# Designing a minibinder against an NmrA-like protein

The target was an NmrA-like family protein from Paenibacillaceae, possibly a single domain of it.

Target sequence: MIIVTGANGKLGRAVVEQLLDRVPAEQIGVSVRDPNQAQELQGRGVRVRRGDFDDAESLHRAFEGASQVLIVSAGIMGEAGIPHGIRQHQAAIDAAKQAGASQVLYTSHMGSSPTSPFAPMIHHAATEELLQASGMAFTSLRNGYYAASVLMLIG

Starting minibinder: HLPLNDDALIIITFKGGKAEIIAVSGDMTVVDYDIEFIREDDDDGDKIYRATITVETDNGIKELTATITVDKNDNSIIEWDADSYAALFQ

Here is the predicted structure of the unmutated complex.
Amino acid sequence: MIIVTGANGKLGRAVVEQLLDRVPAEQIGVSVRDPNQAQELQGRGVRVRRGDFDDAESLHRAFEGASQVLIVSAGIMGEAGIPHGIRQHQAAIDAAKQAGASQVLYTSHMGSSPTSPFAPMIHHAATEELLQASGMAFTSLRNGYYAASVLMLIG
Amino acid sequence: HLPLNDDALIIITFKGGKAEIIAVSGDMTVVDYDIEFIREDDDDGDKIYRATITVETDNGIKELTATITVDKNDNSIIEWDADSYAALFQ
């Protein structure tokens, strides 16, 4: 099962819509803070579970049966929000590992850097460090500000 | 048709030498792609690939180029070539 976090947001919803064109809805799960905003997806056969990055038990239940987890980056409010955002992403990475997922994907940015003057770029770089430390296989998608990420095959 | 201020967003899963398009937004459809192995770095074992992706846009057929770096633990970083990315919006 492929789990998508933040599926009530614009990016997460767009991902789920594209997945519905490619795989059976029963293979798709969403982790959302408010399941009531995802009732349309549930009516299409997508598994909807509450998942709150500040509630590790909710993530554990939301990620149940995951083979892949796409972590859509949690937003931060300025530089002061970075420590909380890191804890949120650590909780999601831990939940994916505990679910036995074989891969985690993360929505990073082209400007990802620990020395960036821009707080979100520091946050992305810190999250990539968490992924490296986790021991899980991962893919970091460093999207542009007008973001585009594209499919690749290693054969 | 997703109006994201003419932004294009494509999200890809990459696992075990197989990748799938997860999301496409904006006025863009992937119509073809090719992936070329470029090199393996001797010092750290990183494998470098280049993807060339053909997309259909409202402004015609465009090519995107991305670099994939895969480390020896099969962790991937996918980055757009800035020039080809910018060309999508011309």

All structures and effects described here were predicted by computation, and none was measured by experiment.

## The N-terminal loop and the first two strands

With P3W in the N-terminal loop and I11S in strand 1, the binder likely ranked below the template, at this stage the starting design. Neither could be docked reliably, so contacts offered no explanation.

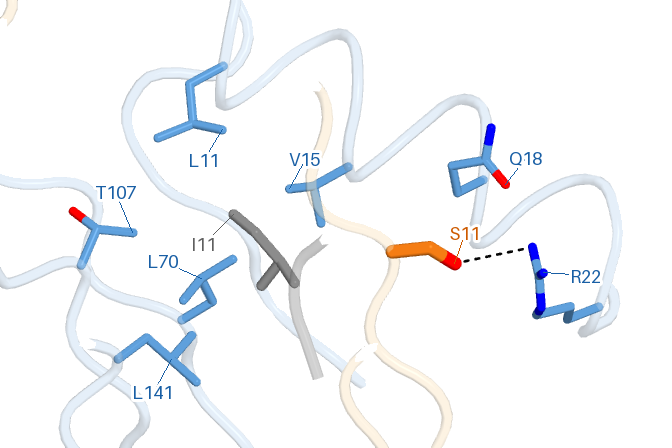
I11S with target V15, L70 and L141; in all close-ups the old side chain is gray, the new one orange and the target blue. Here and below, any dashes link polar atoms that lie close in one sampled model; some don't hold up in repeat predictions, and the text doesn't count them.

After the loop substitutions L4P and D7F, the predicted affinity was higher, and this candidate became the template. A credible binding mode appeared, with F7 against target K10, L11, A14 and Y146, and P4 grazing target Y146. An aromatic ring plausibly suited this largely nonpolar patch better than a carboxylate, although proline may also have helped by stiffening the loop.

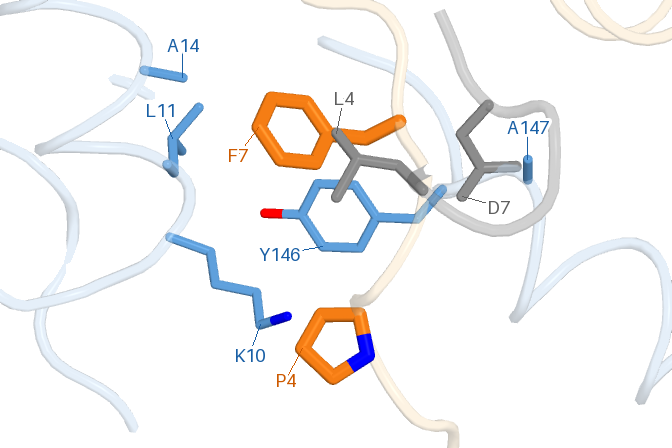
D7F and L4P with target K10, L11, A14 and Y146.

Versus the template, the candidate carrying L2R and V24L was predicted to bind worse. Binder L2 had lacked a consistent partner, while the backbone of V24, in strand 2, had hydrogen-bonded to target Q18. The complex became uncertain, leaving the cause unclear.

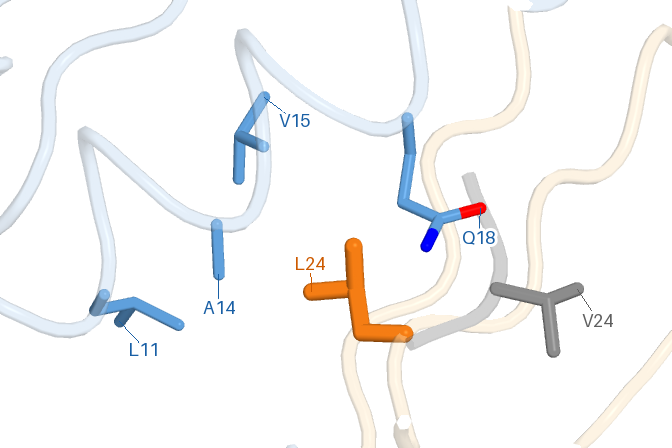
V24L with target A14, V15 and Q18.

With D6M, I22L and I77V, the binder likely ranked below the template and could not be placed reliably. Binder D6 had brushed target Y146 and A147, I22 had rested on target L19, and I77, in strand 6, on target R142. Even the conservative substitutions may have disturbed that fit.

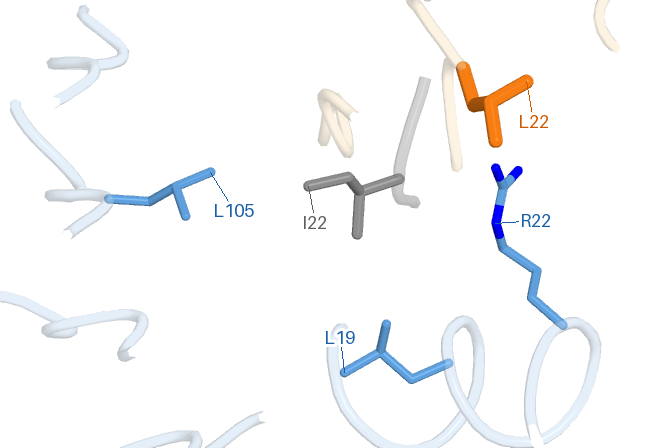
I22L, laid onto the earlier design's pose, with target L19 and R22.

## Strand 6 and the surface around target R142

After L2E, E79D and D81H, the computed affinity was far lower, and no dependable complex remained. Binder D81 had only skimmed target M110, but E79 had lain against target M110 and R142, forming a salt bridge with R142 and a hydrogen bond to the backbone of target G111. Aspartate kept the charge but, one methylene shorter, perhaps could not reach both polar partners.

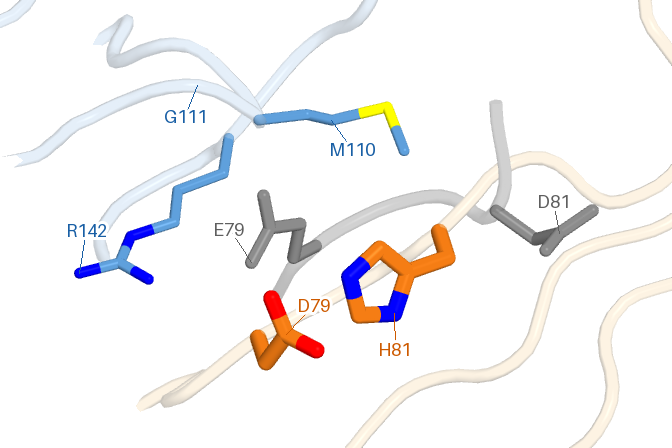
E79D and D81H with target M110, G111 and R142.

Versus the template, the combination of I21V and E79I was modelled as binding far worse, with its placement unresolved. Binder I21 had made only glancing contact with target R22. The likelier loss was at position 79, where isoleucine could supply neither a salt bridge nor a side-chain hydrogen bond.

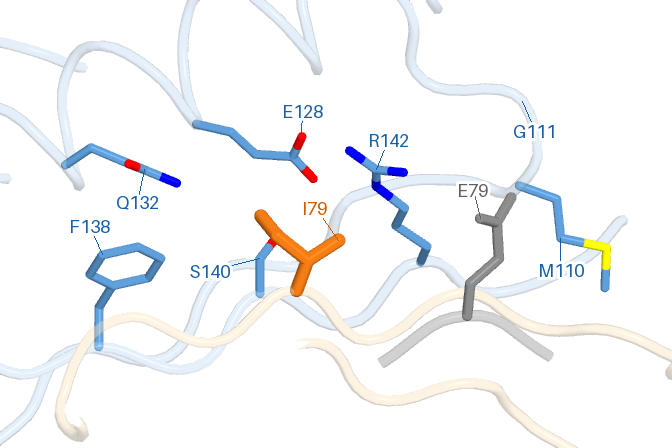
E79I, laid onto the earlier design's pose, with target M110, G111 and R142.

With E20V and E79F, the binder likely ranked far below the template and had no clear binding mode. Binder E20 had not engaged the target consistently, so suspicion again fell on removing the carboxylate beside target R142, which an aromatic ring apparently could not replace.

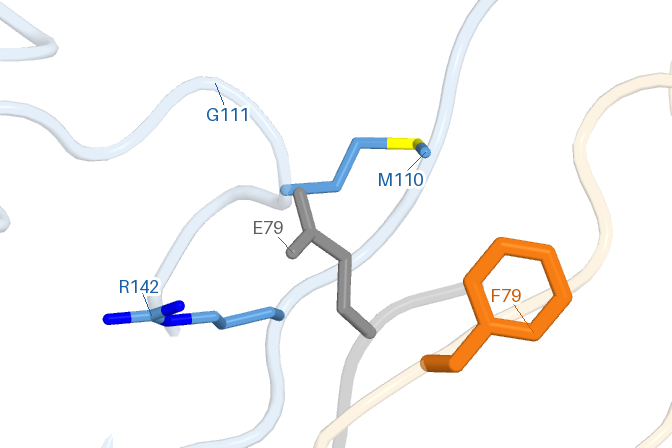
E79F with target M110, G111 and R142.

After D6G and A82I, the predicted affinity was far lower. Binder D6 and A82, the latter in helix 1, had touched the target only lightly, which did little to explain why the docking became unreliable. Glycine may have loosened the loop, or β-branched isoleucine may have fitted the helix poorly.

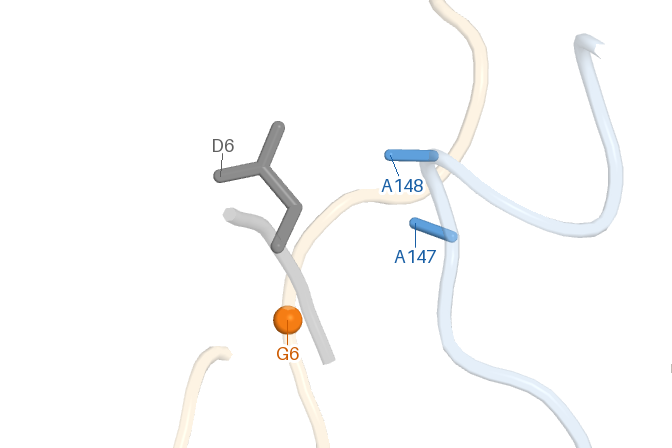
D6G, laid onto the earlier design's pose, with target A147 and A148.

Versus the template, the candidate with T13D and I77L was expected to bind worse, and its position was uncertain. Binder T13 had leaned on target L105, a nonpolar neighbour probably ill suited to aspartate. Leucine also reshaped the side chain that had met target R142.

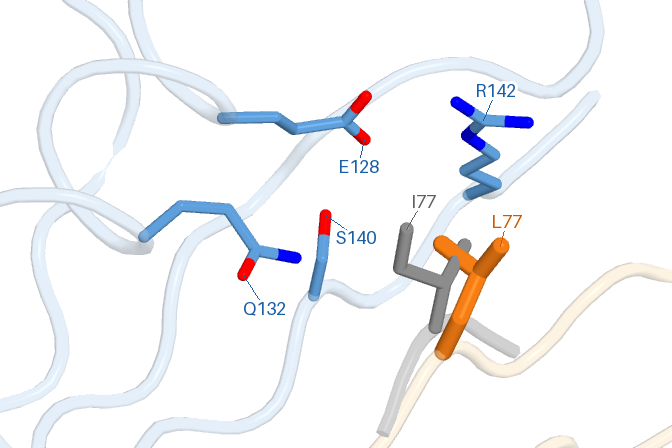
I77L with target E128, Q132, S140 and R142.

With P3H and E79H, the binder likely ranked below the template, again without a trustworthy complex. Binder P3 had had no regular partner. Histidine could form hydrogen bonds at position 79, but lacked the negative charge that had complemented target R142.

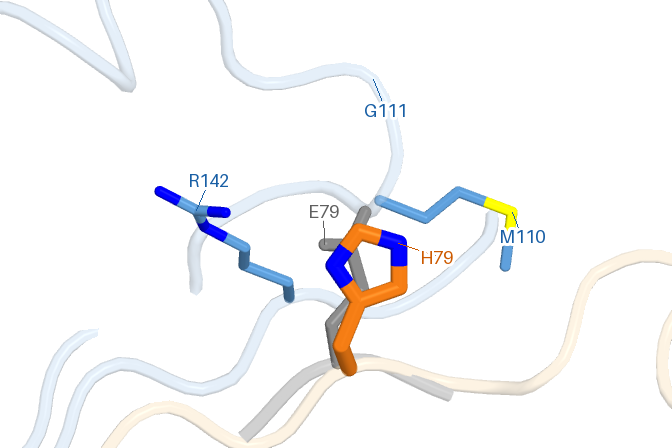
E79H with target M110, G111 and R142.

After I11L, I77L and E79D, the modelled affinity was lower and the binding mode unclear. Binder I11 had nestled against target V15 and L141, and the other two residues against target R142. All three substitutions preserved chemical character, suggesting that shape or reach mattered at one or more of these sites.

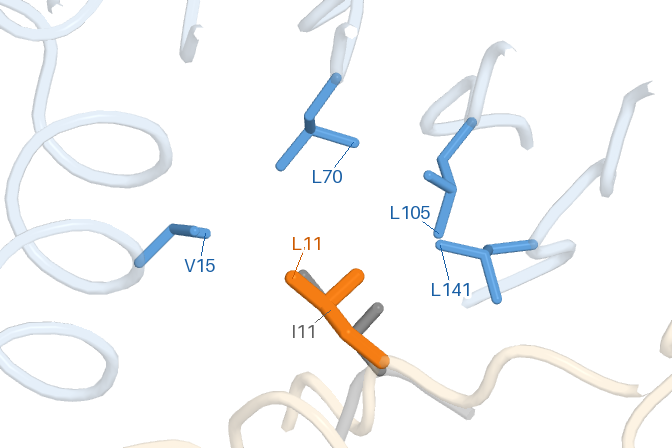
I11L with target V15, L70, L105 and L141.

## Strands 1 and 2

Versus the template, the candidate with T13S and S25V was predicted to bind far better, and both substitutions were carried forward. Binder position 13 exchanged its contact with target L105 for a hydrogen bond to target Q103. Where S25 had grazed target A14 and Q18, valine settled against target A14 and V15, a plausible hydrophobic match. The backbone of binder F14 gained a hydrogen bond to target T139, and binder Y85 met target V150, while binder A23 and V24 loosened their hold on target Q18. Neither substitution could be credited alone.

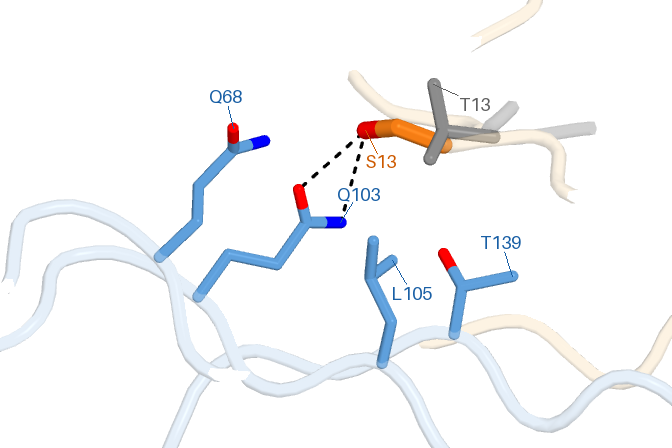
T13S with target Q103, L105 and T139.

With I22K, A23N and E79D, the binder likely ranked far below the new template and no longer docked convincingly. The backbone of binder I22 had hydrogen-bonded to target R22, and A23 had sat loosely by target V15, Q18 and R22. Lysine may have been repelled by that arginine, while aspartate again shortened the partner of target R142.

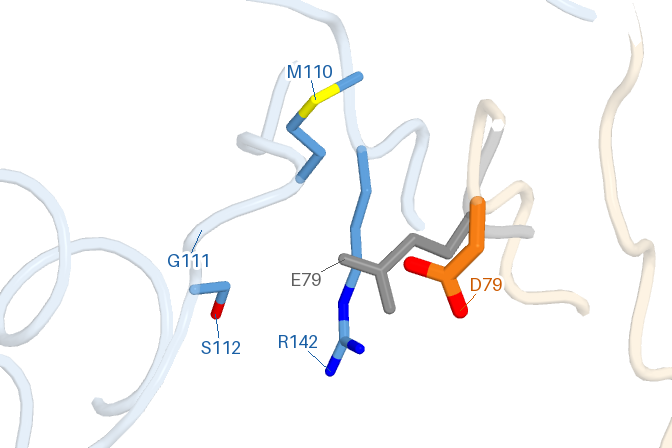
E79D with target M110, G111 and R142.

After L2F, I12E and S13E, the computed affinity was far lower. Binder F2 found target L153, and E12, replacing a lightly engaged isoleucine, formed a salt bridge with target R22. However, the binder shifted: position 13 lost its hydrogen bond to target Q103, F7 left target K10 and Y146, and L9 left target L11. The new contacts apparently did not repay these losses.

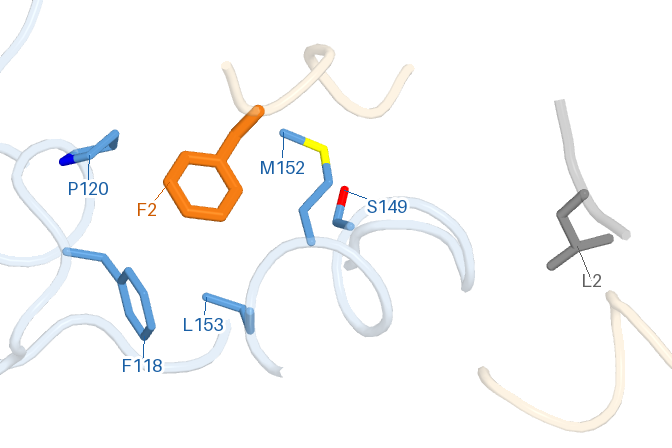
L2F, with the old binder laid onto the new pose, beside target P120, M152 and L153.

Versus the template, the pairing of L9H and I77L was expected to bind far worse. Histidine kept the leucine's contacts with target L11 and N143 and added a hydrogen bond to N143, but lost target Y145. Binder L77 still met target R142 and also reached S140. Yet binder E79 lost its hydrogen bond to target G111, and binder W80 its backbone pairing with target R142, suggesting that strand 6 had been unsettled.

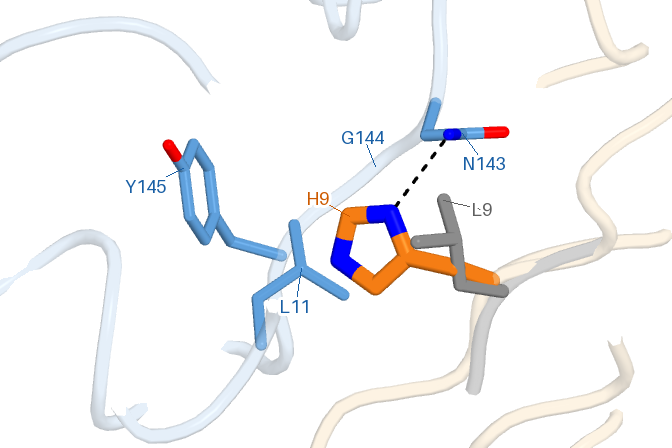
L9H with target L11, N143 and Y145.

## Helix 1 and the adjoining strand and loops

With the helix substitutions A82M, D83E and A86M, the binder likely ranked above the template and replaced it. The two alanines had scarcely reached the target, whereas M82 lay against target M110, V150, L153 and I154, and M86 against target A147, V150 and L151. Long, flexible side chains probably filled this hydrophobic surface better, although neither was tested alone. Binder position 83 lost its faint contact with target I154. Elsewhere, binder P4 gained a backbone hydrogen bond with target A147, and binder Y85 engaged target Y146.

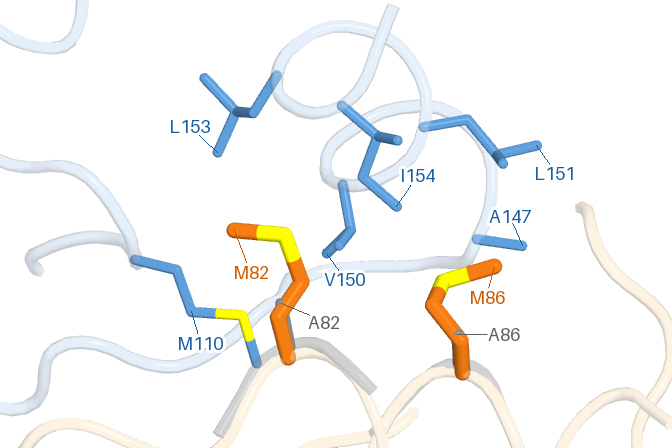
A82M and A86M with target M110, A147, V150, L151, L153 and I154.

After A8V and W80F, the predicted affinity was about the same, and the template was retained. Binder positions 8 and 80 kept their backbone hydrogen bonds to target Y145 and R142, respectively. Phenylalanine still rested on target N143 but lost tryptophan's hydrogen bond to it, which therefore seemed dispensable here.

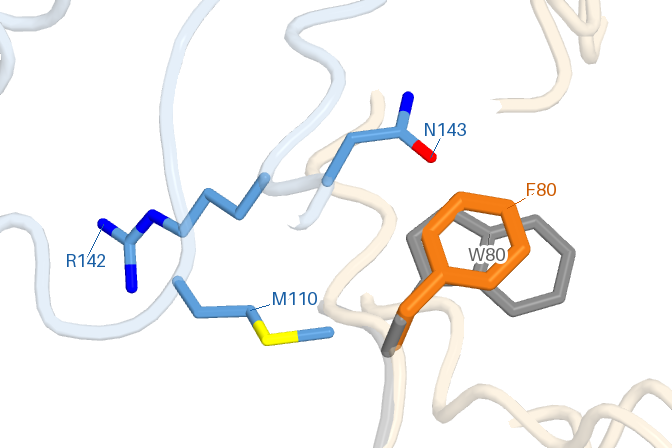
W80F with target M110, R142 and N143.

Versus the template, the candidate with A8V and M28L was modelled as binding worse. Binder position 8 still paired with target Y145, and loop position 28 had no lasting target contact in either form. The effect appeared indirect: despite some new packing elsewhere, binder I10 lost its backbone hydrogen bond to target N143, I11 left target L70, and I78 left target L141.

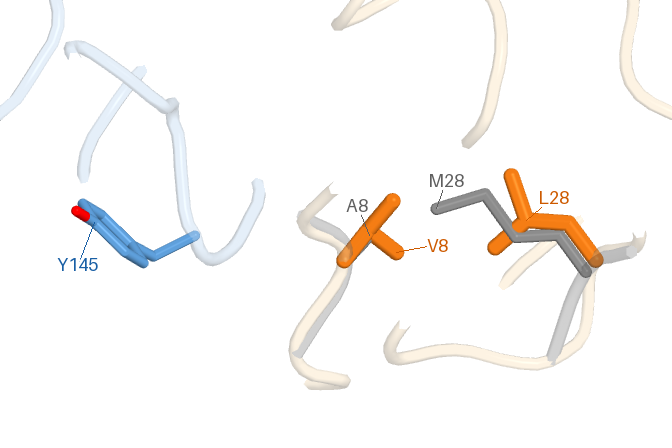
A8V and M28L, with target Y145.

## What the target wants from a binder

The best design carried L4P, D7F, T13S, S25V, A82M, D83E and A86M. It was predicted to bind far better than the starting design, through a confidently modelled interface.

Final sequence: HLPPNDFALIIISFKGGKAEIIAVVGDMTVVDYDIEFIREDDDDGDKIYRATITVETDNGIKELTATITVDKNDNSIIEWDMESYMALFQ

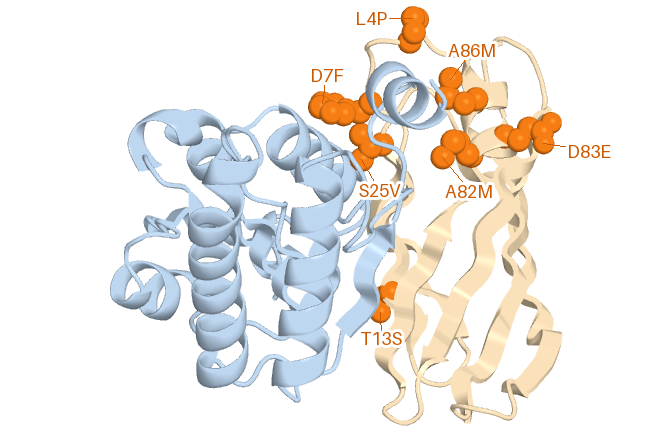
The final complex, with the target pale blue, the binder pale orange and side chains that differ from the start as orange spheres.

The predictions favored an interface built on backbone pairing, with binder S76, I78 and W80 running along target F138, S140 and R142, and binder P4 and A8 bonding to target A147 and Y145. Beside this pairing they favored glutamate at binder position 79, linking target R142 and G111. Every candidate that replaced it fared worse, though each carried other substitutions too.

Hydrophobic side chains completed the favored arrangement: an aromatic ring at binder position 7 by target L11 and Y146, aliphatic residues at 9, 11, 77 and 78, valine at 25 against target A14 and V15, and methionines at 82 and 86 around target V150. Binder Y85 and F89 added aromatic contacts with target Y146. Position 13 appeared to suit a small hydroxyl side chain facing target Q103, while position 80 tolerated either aromatic residue tried.

With the same caution about combined substitutions, the predictions argued against acidic residues at binder positions 12 and 13, histidine at 9, and replacing D6 or I77. They also disfavored gaining an isolated salt bridge or hydrogen bond at the expense of the surrounding packing and backbone pairing.